Researcher: The target is a bacterial HTH hxlR-type domain-containing protein.

Target sequence: MSDVDYVNQVDLAQTGFGYTMKLIGGKYKLLILYALALNEKPVRFNMLERQLGNVTHKTLTNSLQELAHAGLVKRTAYSEIPPHVDYQLTDQGRSLLPVMDTICRWGELQLNQQTC

Starting binder: PSKEFEEYVDFMLNKMKEYYPDKEVPEDLALKAIRDAVNSKEDLLELLVENKESGLYDQIAFDLQAGVWDYIFEEYPEVKEILQN

This is the structural model for those sequences.
């Protein structure tokens, strides 16, 4: 094993940070989680789309599916007439609020704003 | 518009008649509302077609139909009034 191989033994994907990035990394997942946190009631897809702005339906659908698979978002499909679907944070998703608040406060300090 | 677009418009018109058999929405109004709604969700319709043999098909199909109904009721309150009264 070379010295280069020894230094490369640290696999960031296997750390707690790496685990977390797999769950919430990317452009929209944290924004989705925060948007859901700001709403007290379950949120419909079209409302999330409006709050996020430039997201495509493909990207939003895929992001929500991944967040639900990760156990952070609950999708509820209502088989009423007509059918609808909404989204809300699970308890595990809500446990990320302190992390998201910290991200928001750091960002606001860089922008010299107070919106958290 | 694509063949899939026109087929989905027809599907939604049939769903409107199935869900609300006693309601009479003028056909031109119903088609306009449905076509506008499906056009607003065209990338999701493309996703549905791409996933035709995928385990995700049923969820995408449900989400697309739900989104089309949400759009119609939000953007065409006259249709909503007819269907819900």
């Amino acid at each position: 094993m070379s010295d280069v191989d020894y230094v490369n033994q640290v696999d960031l994907a296997q750390t707690g940070f790496g685990y977390t990035m797999k769950l919430i990394g990317g452009k929209y997942k944290l924004l989705i989680l925060y948007a859901l946190a700001l709403n007290e009631k379950p949120v419909r897809f079209n409302m999330l789309e409006r709050q996020l702005g430039n997201v495509t339906h493909k990207t939003l659908t895929n992001s929500l599916q991944e967040l639900a698979h990760a156990g952070l978002v609950k999708r509820t499909a209502y088989s009423e007439i007509p059918p609808h679907v909404d989204y809300q944070l699970t308890d595990q998703g809500r446990s990320l609020l302190p992390v998201m608040d910290t991200i928001c406060r750091w960002g606001e300090l860089q922008l010299n704003q107070q919106t958290c | 518009p694509s063949k899939e677009f026109e087929e989905y418009v027809d599907f939604m018109l049939n769903k409107m008649k199935e869900y609300y058999p006693d309601k009479e929405v003028p056909e031109d109004l119903a088609l306009k509302a449905i076509r506008d709604a499906v056009n607003s969700k065209e990338d999701l319709l493309e996703l549905l077609v791409e996933n035709k043999e995928s385990g995700l098909y049923d969820q995408i199909a449900f989400d697309l139909q739900a989104g089309v109904w949400d759009y119609i009721f939000e953007e065409y309150p006259e249709v909503k009034e007819i269907l819900q009264n």

Modeller: All structures and outcomes here are computed predictions, untested by experiment.

Researcher: L47S/L56I/A66L/E74D alters binder helices 2 and 3. Leu47, Leu56 and Ala66 rest against target Lys58, Gln65 and His84 respectively, and binder Glu74 forms a salt bridge with target Arg50. True or false: this mutant binds less tightly than the start.

Modeller: True, predicted binding is far weaker, so the start remains the running best. No reliable bound arrangement emerges, so contacts cannot tell us which mutation is responsible.

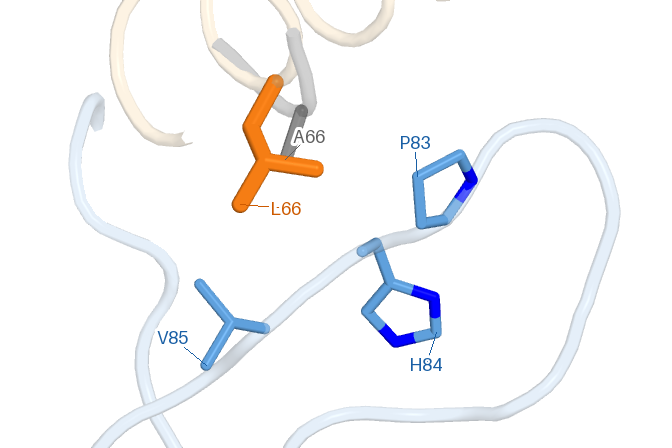
A66L is shown near target Pro83, His84 and Val85, with the old side chain gray, the new one orange and target residues blue. Throughout, dashed lines are the polar contacts of just the one model drawn; the text goes by what most predictions agree on, which may be fewer bonds.

Researcher: In binder helix 3, Asp70 and Glu74 form salt bridges with target Arg44 and Arg50. Is D70T/E74D expected to increase affinity?

Modeller: No, a decrease is expected. Thr70 lies against target Asn46 instead, and Asp74, still acidic but shorter, hardly reaches target Arg50. Losing both bridges probably matters, though their shares are unknown.

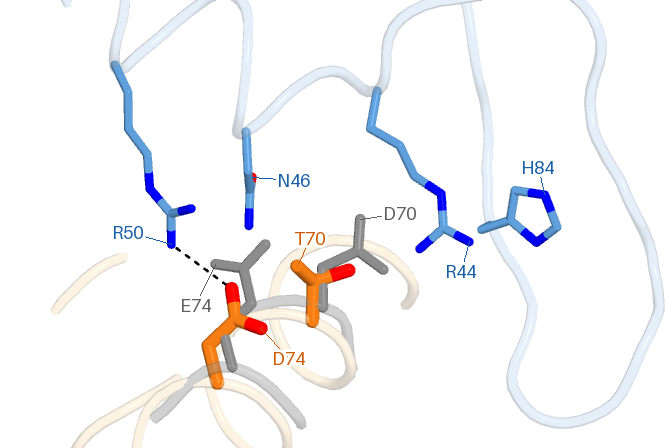
D70T/E74D is shown with target Arg44, Asn46 and Arg50.

Researcher: Also in helix 3, Leu56 touches target Gln65, Phe62 touches target Ala77, Pro83 and His84, Ala66 meets that same histidine, and Glu74 pairs with target Arg50. How do you rate L56D/F62V/A66F/E74Q?

Modeller: Very harmful to predicted binding, with no dependable placement on the target. Shrinking position 62 while enlarging 66 may spoil the fit, but the two charge changes could also contribute.

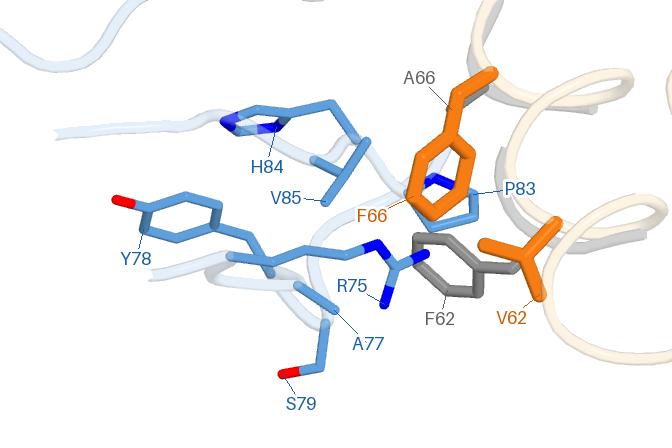
F62V and A66F are shown near target Ala77, Pro83 and His84.

Researcher: Tyr20, in a binder loop, grazes target Ile81 and Pro82. Tighter or looser binding after Y20H?

Modeller: Looser, the prediction says. His20 keeps no lasting contact with the target. The smaller, more polar ring may be a poorer neighbour for this nonpolar target loop.

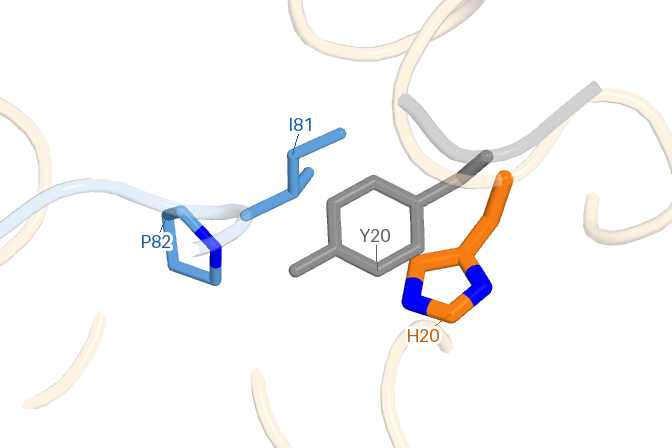
Y20H is shown beside target Ile81 and Pro82.

Researcher: Tyr19 in binder helix 1 lies against target Ile81, Pro82 and Pro83, while Glu46 in helix 2 has no regular partner on the target. Would Y19A/E46Q disrupt binding?

Modeller: Yes, modelled binding weakens. Ala19 only brushes target Ile81, and binder Gln46 stays uninvolved. Removing the ring that covers the loop is the likelier cause, although the mutations come together.

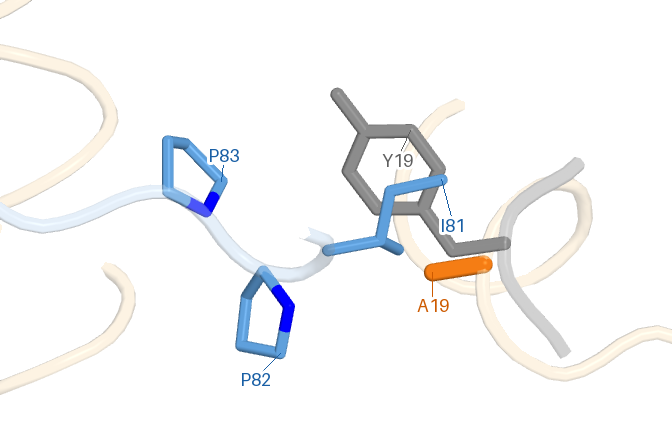
Y19A is shown with target Ile81, Pro82 and Pro83.

Researcher: Ile60 in binder helix 3 just reaches target Gln65. Does the binder attach better after I60L?

Modeller: Yes, it is predicted to attach better, and this becomes the running best. Leu60 lightly touches target Thr61 and Gln65, while binder Phe62 loses its packing against target His84. These contacts don't explain the gain; leucine's greater preference for helices might.

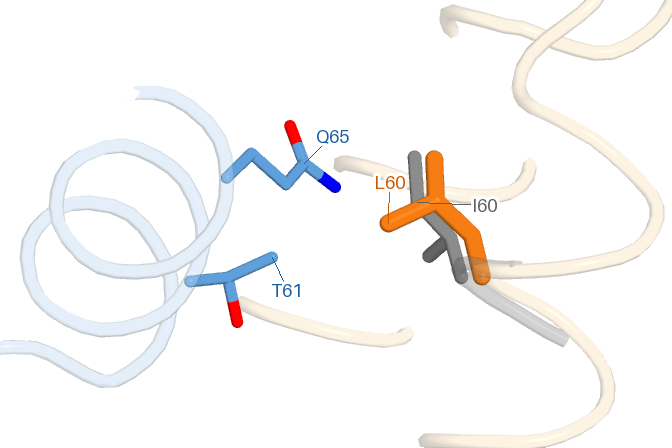
I60L is shown near target Thr61 and Gln65.

Researcher: With Leu60 in place, binder Leu44 in helix 2 grazes target His57 and Thr61, and Trp69 in helix 3 covers target Pro82 and Pro83. True or false: L44S/W69E binds less tightly than the running best.

Modeller: True, in the prediction. Ser44 makes only light contacts, and Glu69 retains just target Pro82. Binder Gln65 and Phe73 also come off the prolines, and one hydrogen bond is lost as another forms. Proline rings pack well against aromatic faces, so losing tryptophan plausibly hurts, though Ser44 may share the blame.

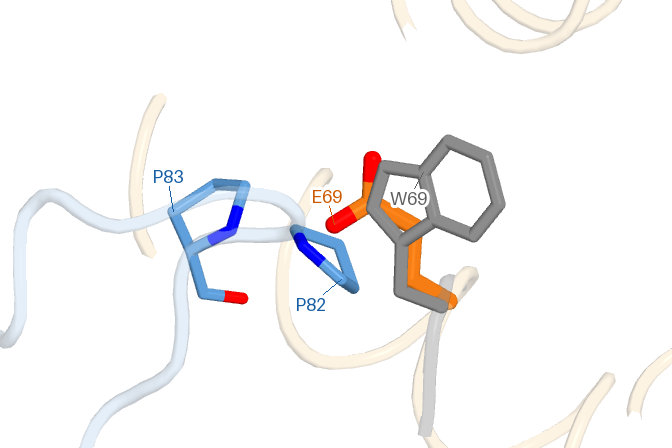
W69E is shown with target Pro82 and Pro83.

Researcher: In binder helix 2, Ser40 brushes target His57, while Lys41 leans on it and hydrogen-bonds to both it and target Asn46. Binder Val79 in helix 4 and the terminal Asn85 have no persistent target contacts. Is S40K/K41L/V79I/N85Q expected to increase affinity?

Modeller: Yes, an increase is expected, and all four mutations join the running best. Binder Lys40, Leu41 and Leu44 now gather against target His57. Binder Tyr20 and Phe62 also gain packing against target Ile81 and Val85 respectively. The added packing may outweigh the lost hydrogen bonds, but no single mutation can be credited.

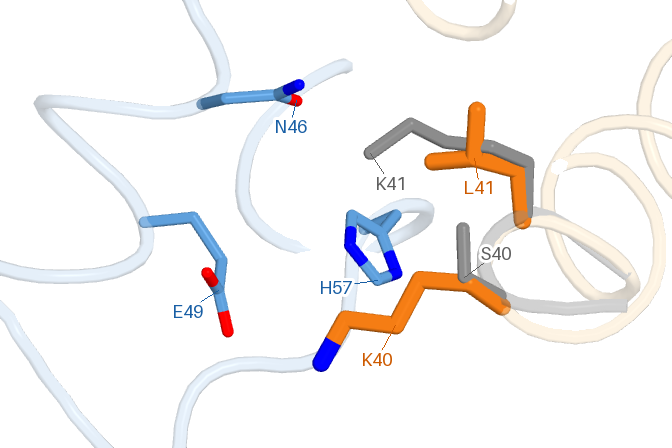
S40K and K41L are shown near target Asn46, Glu49 and His57.

Researcher: Binder Tyr19 covers target Ile81 to Pro83, and Lys40 meets target His57. Glu50 in helix 2 forms a salt bridge with target Lys58, and Gln59 in helix 3 touches target Arg75. How do you rate Y19W/K40Q/E50N/Q59F?

Modeller: Most likely very harmful to binding, as modelled. Asn50 loses the bridge and Gln40 scarcely reaches the histidine. Yet Trp19 keeps its loop contacts, Phe59 meets target Gln65 and Arg75, and binder Asp63 gains a hydrogen bond to target Tyr87. The contacts don't readily explain so large a drop.

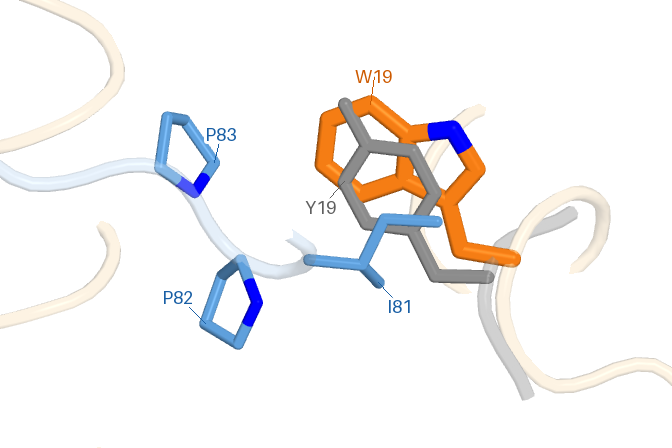
Y19W is shown against target Ile81, Pro82 and Pro83.

Researcher: Binder Leu41 sits against target His57, and Gly67 in helix 3 just meets target Asn46. Tighter or looser after L41F/G67I?

Modeller: Tighter, by prediction, so both enter the running best. Phe41 stays on the histidine, while Ile67 reaches target Phe45 and makes a backbone hydrogen bond to target Asn46. Binder Lys40 leaves the histidine, and binder Asp43 loses its bonds to the target backbone. An aromatic partner for histidine and a side chain replacing flexible glycine could each help.

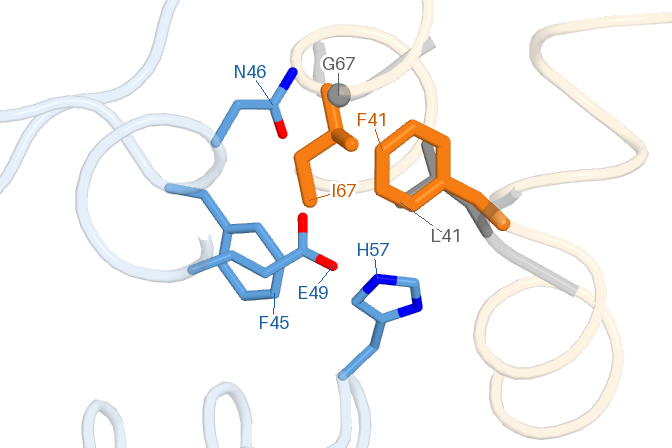
L41F/G67I is shown with target Phe45, Asn46 and His57.

Researcher: The binder's own Gln65, in helix 3, rests on target Pro83. Would Q65E disrupt binding?

Modeller: No, predicted binding looks undisturbed, and the running best stays. Glu65 keeps that contact, which suggests that shape matters more than charge here.

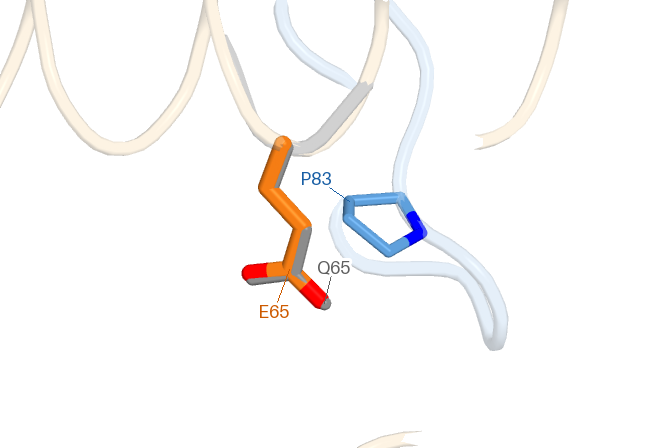
Q65E is shown beside target Pro83.

Researcher: Binder Leu56 now only skims target Gln65, and binder Ile79 has no stable target contact. Does L56E/I79V attach better?

Modeller: No, it is expected to attach about as before, so neither mutation is kept. Glu56 skims the same residue and Val79 stays uninvolved, so both positions seem peripheral.

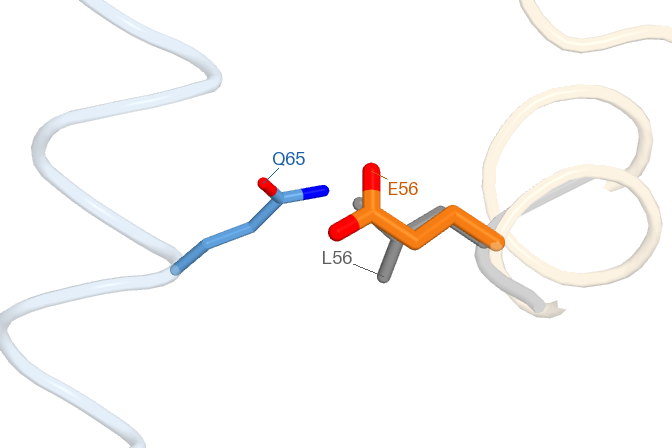
L56E is shown near target Gln65.

Researcher: L56E/Q59M changes that same leucine along with binder Gln59, which lies against target Arg75. True or false: this mutant binds less tightly than the running best.

Modeller: False; computed binding is roughly equal, and the running best stands. Glu56 still grazes target Gln65, while Met59 packs against both that residue and target Arg75. An extra contact evidently need not improve a design.

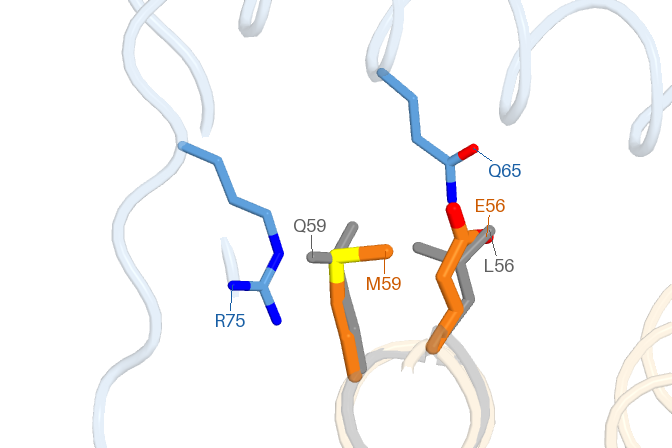
L56E/Q59M is shown with target Gln65 and Arg75.

Researcher: Asp43 in binder helix 2 touches and hydrogen-bonds to target His57. Binder Phe62 sits on target Ala77, Pro83 and Val85. Is D43T/F62Y expected to increase affinity?

Modeller: No real change is expected, and neither is carried forward. Tyr62 keeps the ring's packing and adds hydrogen bonds to the backbone of target Tyr78 and His84. Thr43 trades target His57 for Lys58, and neighbouring contacts shift. Gains and losses may cancel.

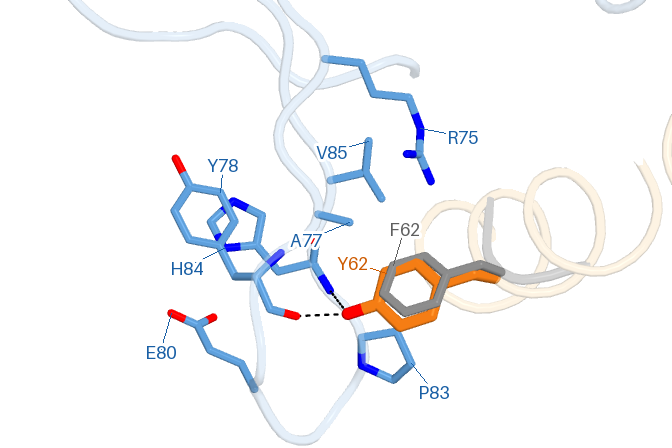
F62Y is shown among target Ala77, Tyr78, Pro83, His84 and Val85.

Researcher: Next to binder Asp43 and its bond to target His57, binder Leu44 nestles against target Phe45 and His57. How do you rate D43W/L44I?

Modeller: Very harmful, the prediction indicates. Trp43 keeps a hydrogen bond to target His57 and spreads over target Lys58 and Thr61. But Ile44 loses both of leucine's partners, and binder Leu47 comes off target Lys58. The bulky ring, isoleucine's branching near the backbone, or both may unsettle helix 2.

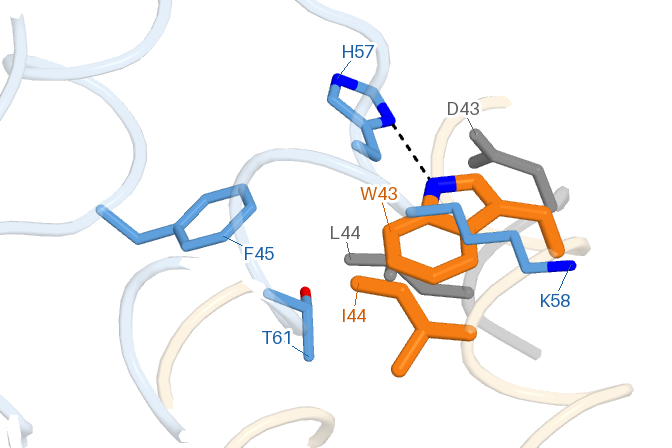
D43W/L44I is shown with target Phe45, His57, Lys58 and Thr61.

Researcher: Binder Lys40 now forms a salt bridge with target Glu49, Phe41 meets target His57, and Ile67 engages target Phe45 and Asn46. Binder Gln85 has no consistent partner. Tighter or looser after K40Y/F41Y/I67K/Q85N?

Modeller: Neither, really, in the prediction, so the running best holds. Tyr40 hydrogen-bonds to target Glu49, and both new tyrosines contact target His57. Lys67 loses the backbone hydrogen bond but still meets target Phe45, perhaps using its hydrocarbon stem as isoleucine's stand-in.

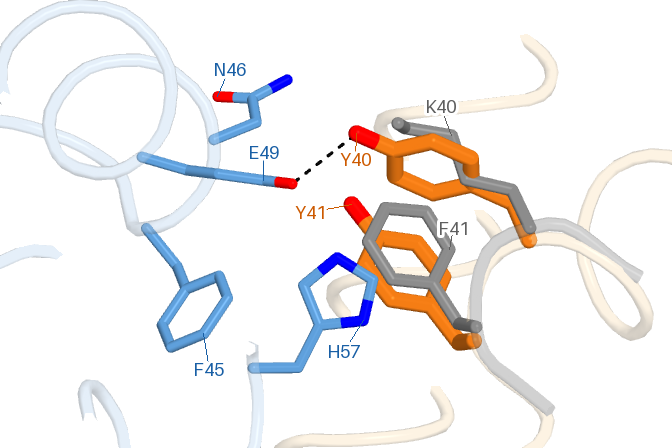
K40Y and F41Y are shown near target Phe45, Asn46, Glu49 and His57.

Researcher: Binder Leu47 leans on target Lys58, and binder Asp70 has its salt bridge with target Arg44. Does L47I/D70H attach better?

Modeller: No, modelled attachment is about as before, and the pair is not kept. Ile47 preserves the lysine contact, and His70 lies against target Arg44 and Asn46. That salt bridge seems replaceable, at least in this setting.

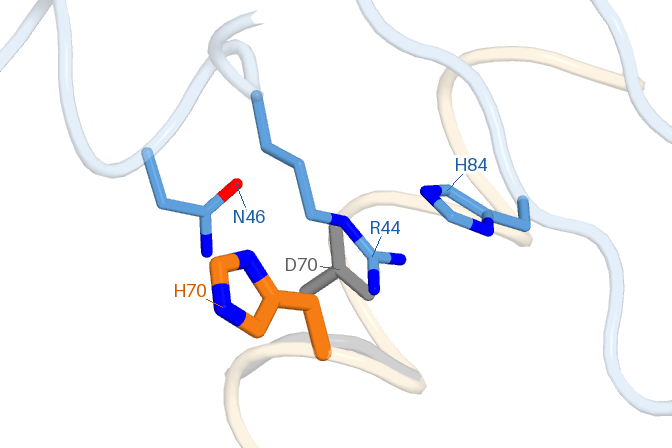
D70H is shown with target Arg44, Asn46 and His84.

Researcher: Binder Phe41 contacts target His57, Ile67 contacts target Phe45 and Asn46, and Trp69 covers target Pro82 and Pro83. Tyr71 in helix 3 brushes target Asn46. Would F41Y/I67V/W69R/Y71W disrupt binding?

Modeller: Yes, predicted binding is severely disrupted. Tyr41 and Trp71 keep similar contacts, while Val67 retains target Phe45 but loses the hydrogen bond. Arg69 gives up target Pro83 and brings positive charge close to target Arg44, and binder Phe73 leaves target Pro82. Repulsion and lost aromatic packing are plausible causes, though W69R is not isolated.

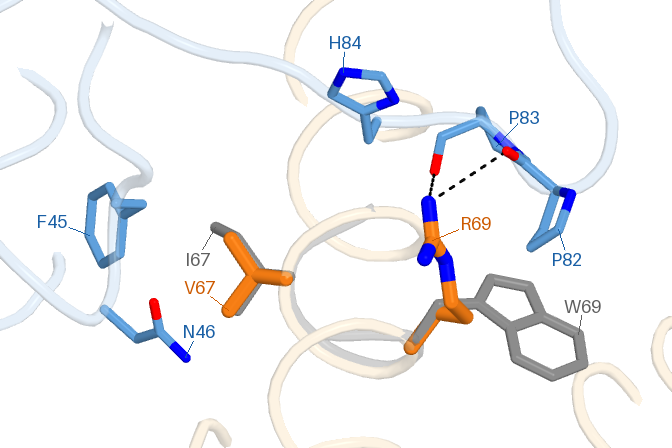
W69R and I67V are shown near target Phe45, Asn46, Pro82 and Pro83.

Researcher: Which design is best overall?

Modeller: The one carrying S40K/K41F/I60L/G67I/V79I/N85Q. It is predicted to bind far better than the start, with a confidently modelled interface.

Final binder: PSKEFEEYVDFMLNKMKEYYPDKEVPEDLALKAIRDAVNKFEDLLELLVENKESGLYDQLAFDLQAIVWDYIFEEYPEIKEILQQ

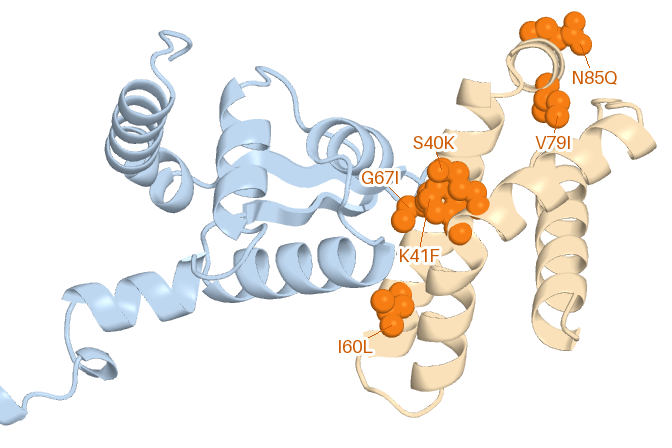
The whole final complex is shown with the target pale blue, the binder pale orange and side chains that differ from the start as orange spheres.

Researcher: What does this target want from a binder?

Modeller: The predictions favor aromatic cover for the target's Ile81 to Pro83 loop, supplied by binder Tyr19, Phe62, Trp69 and Phe73, with Tyr20 alongside. Around target Phe45 and His57, they favor a ring at binder position 41, leucine at 44, a small polar residue at 43, and a side chain at 67 that reaches the phenylalanine. Leucine is preferred to isoleucine at binder position 60, while either seems to suit 47.

Binder Asp63, Asp70 and Glu74 complement target Arg75, Arg44 and Arg50, and binder Lys40 pairs with target Glu49, although positions 40 and 70 accept rings that keep contact. Binder positions 56, 59, 65 and 79 also tolerate some change.

The predictions argue against stripping rings from the proline loop's surroundings, placing charge at binder position 69, combining bulk at 43 with isoleucine at 44, or losing the bridges at 70 and 74 together. Most of these preferences are inferred from grouped mutations, so those at 20 and 60 are the most directly supported.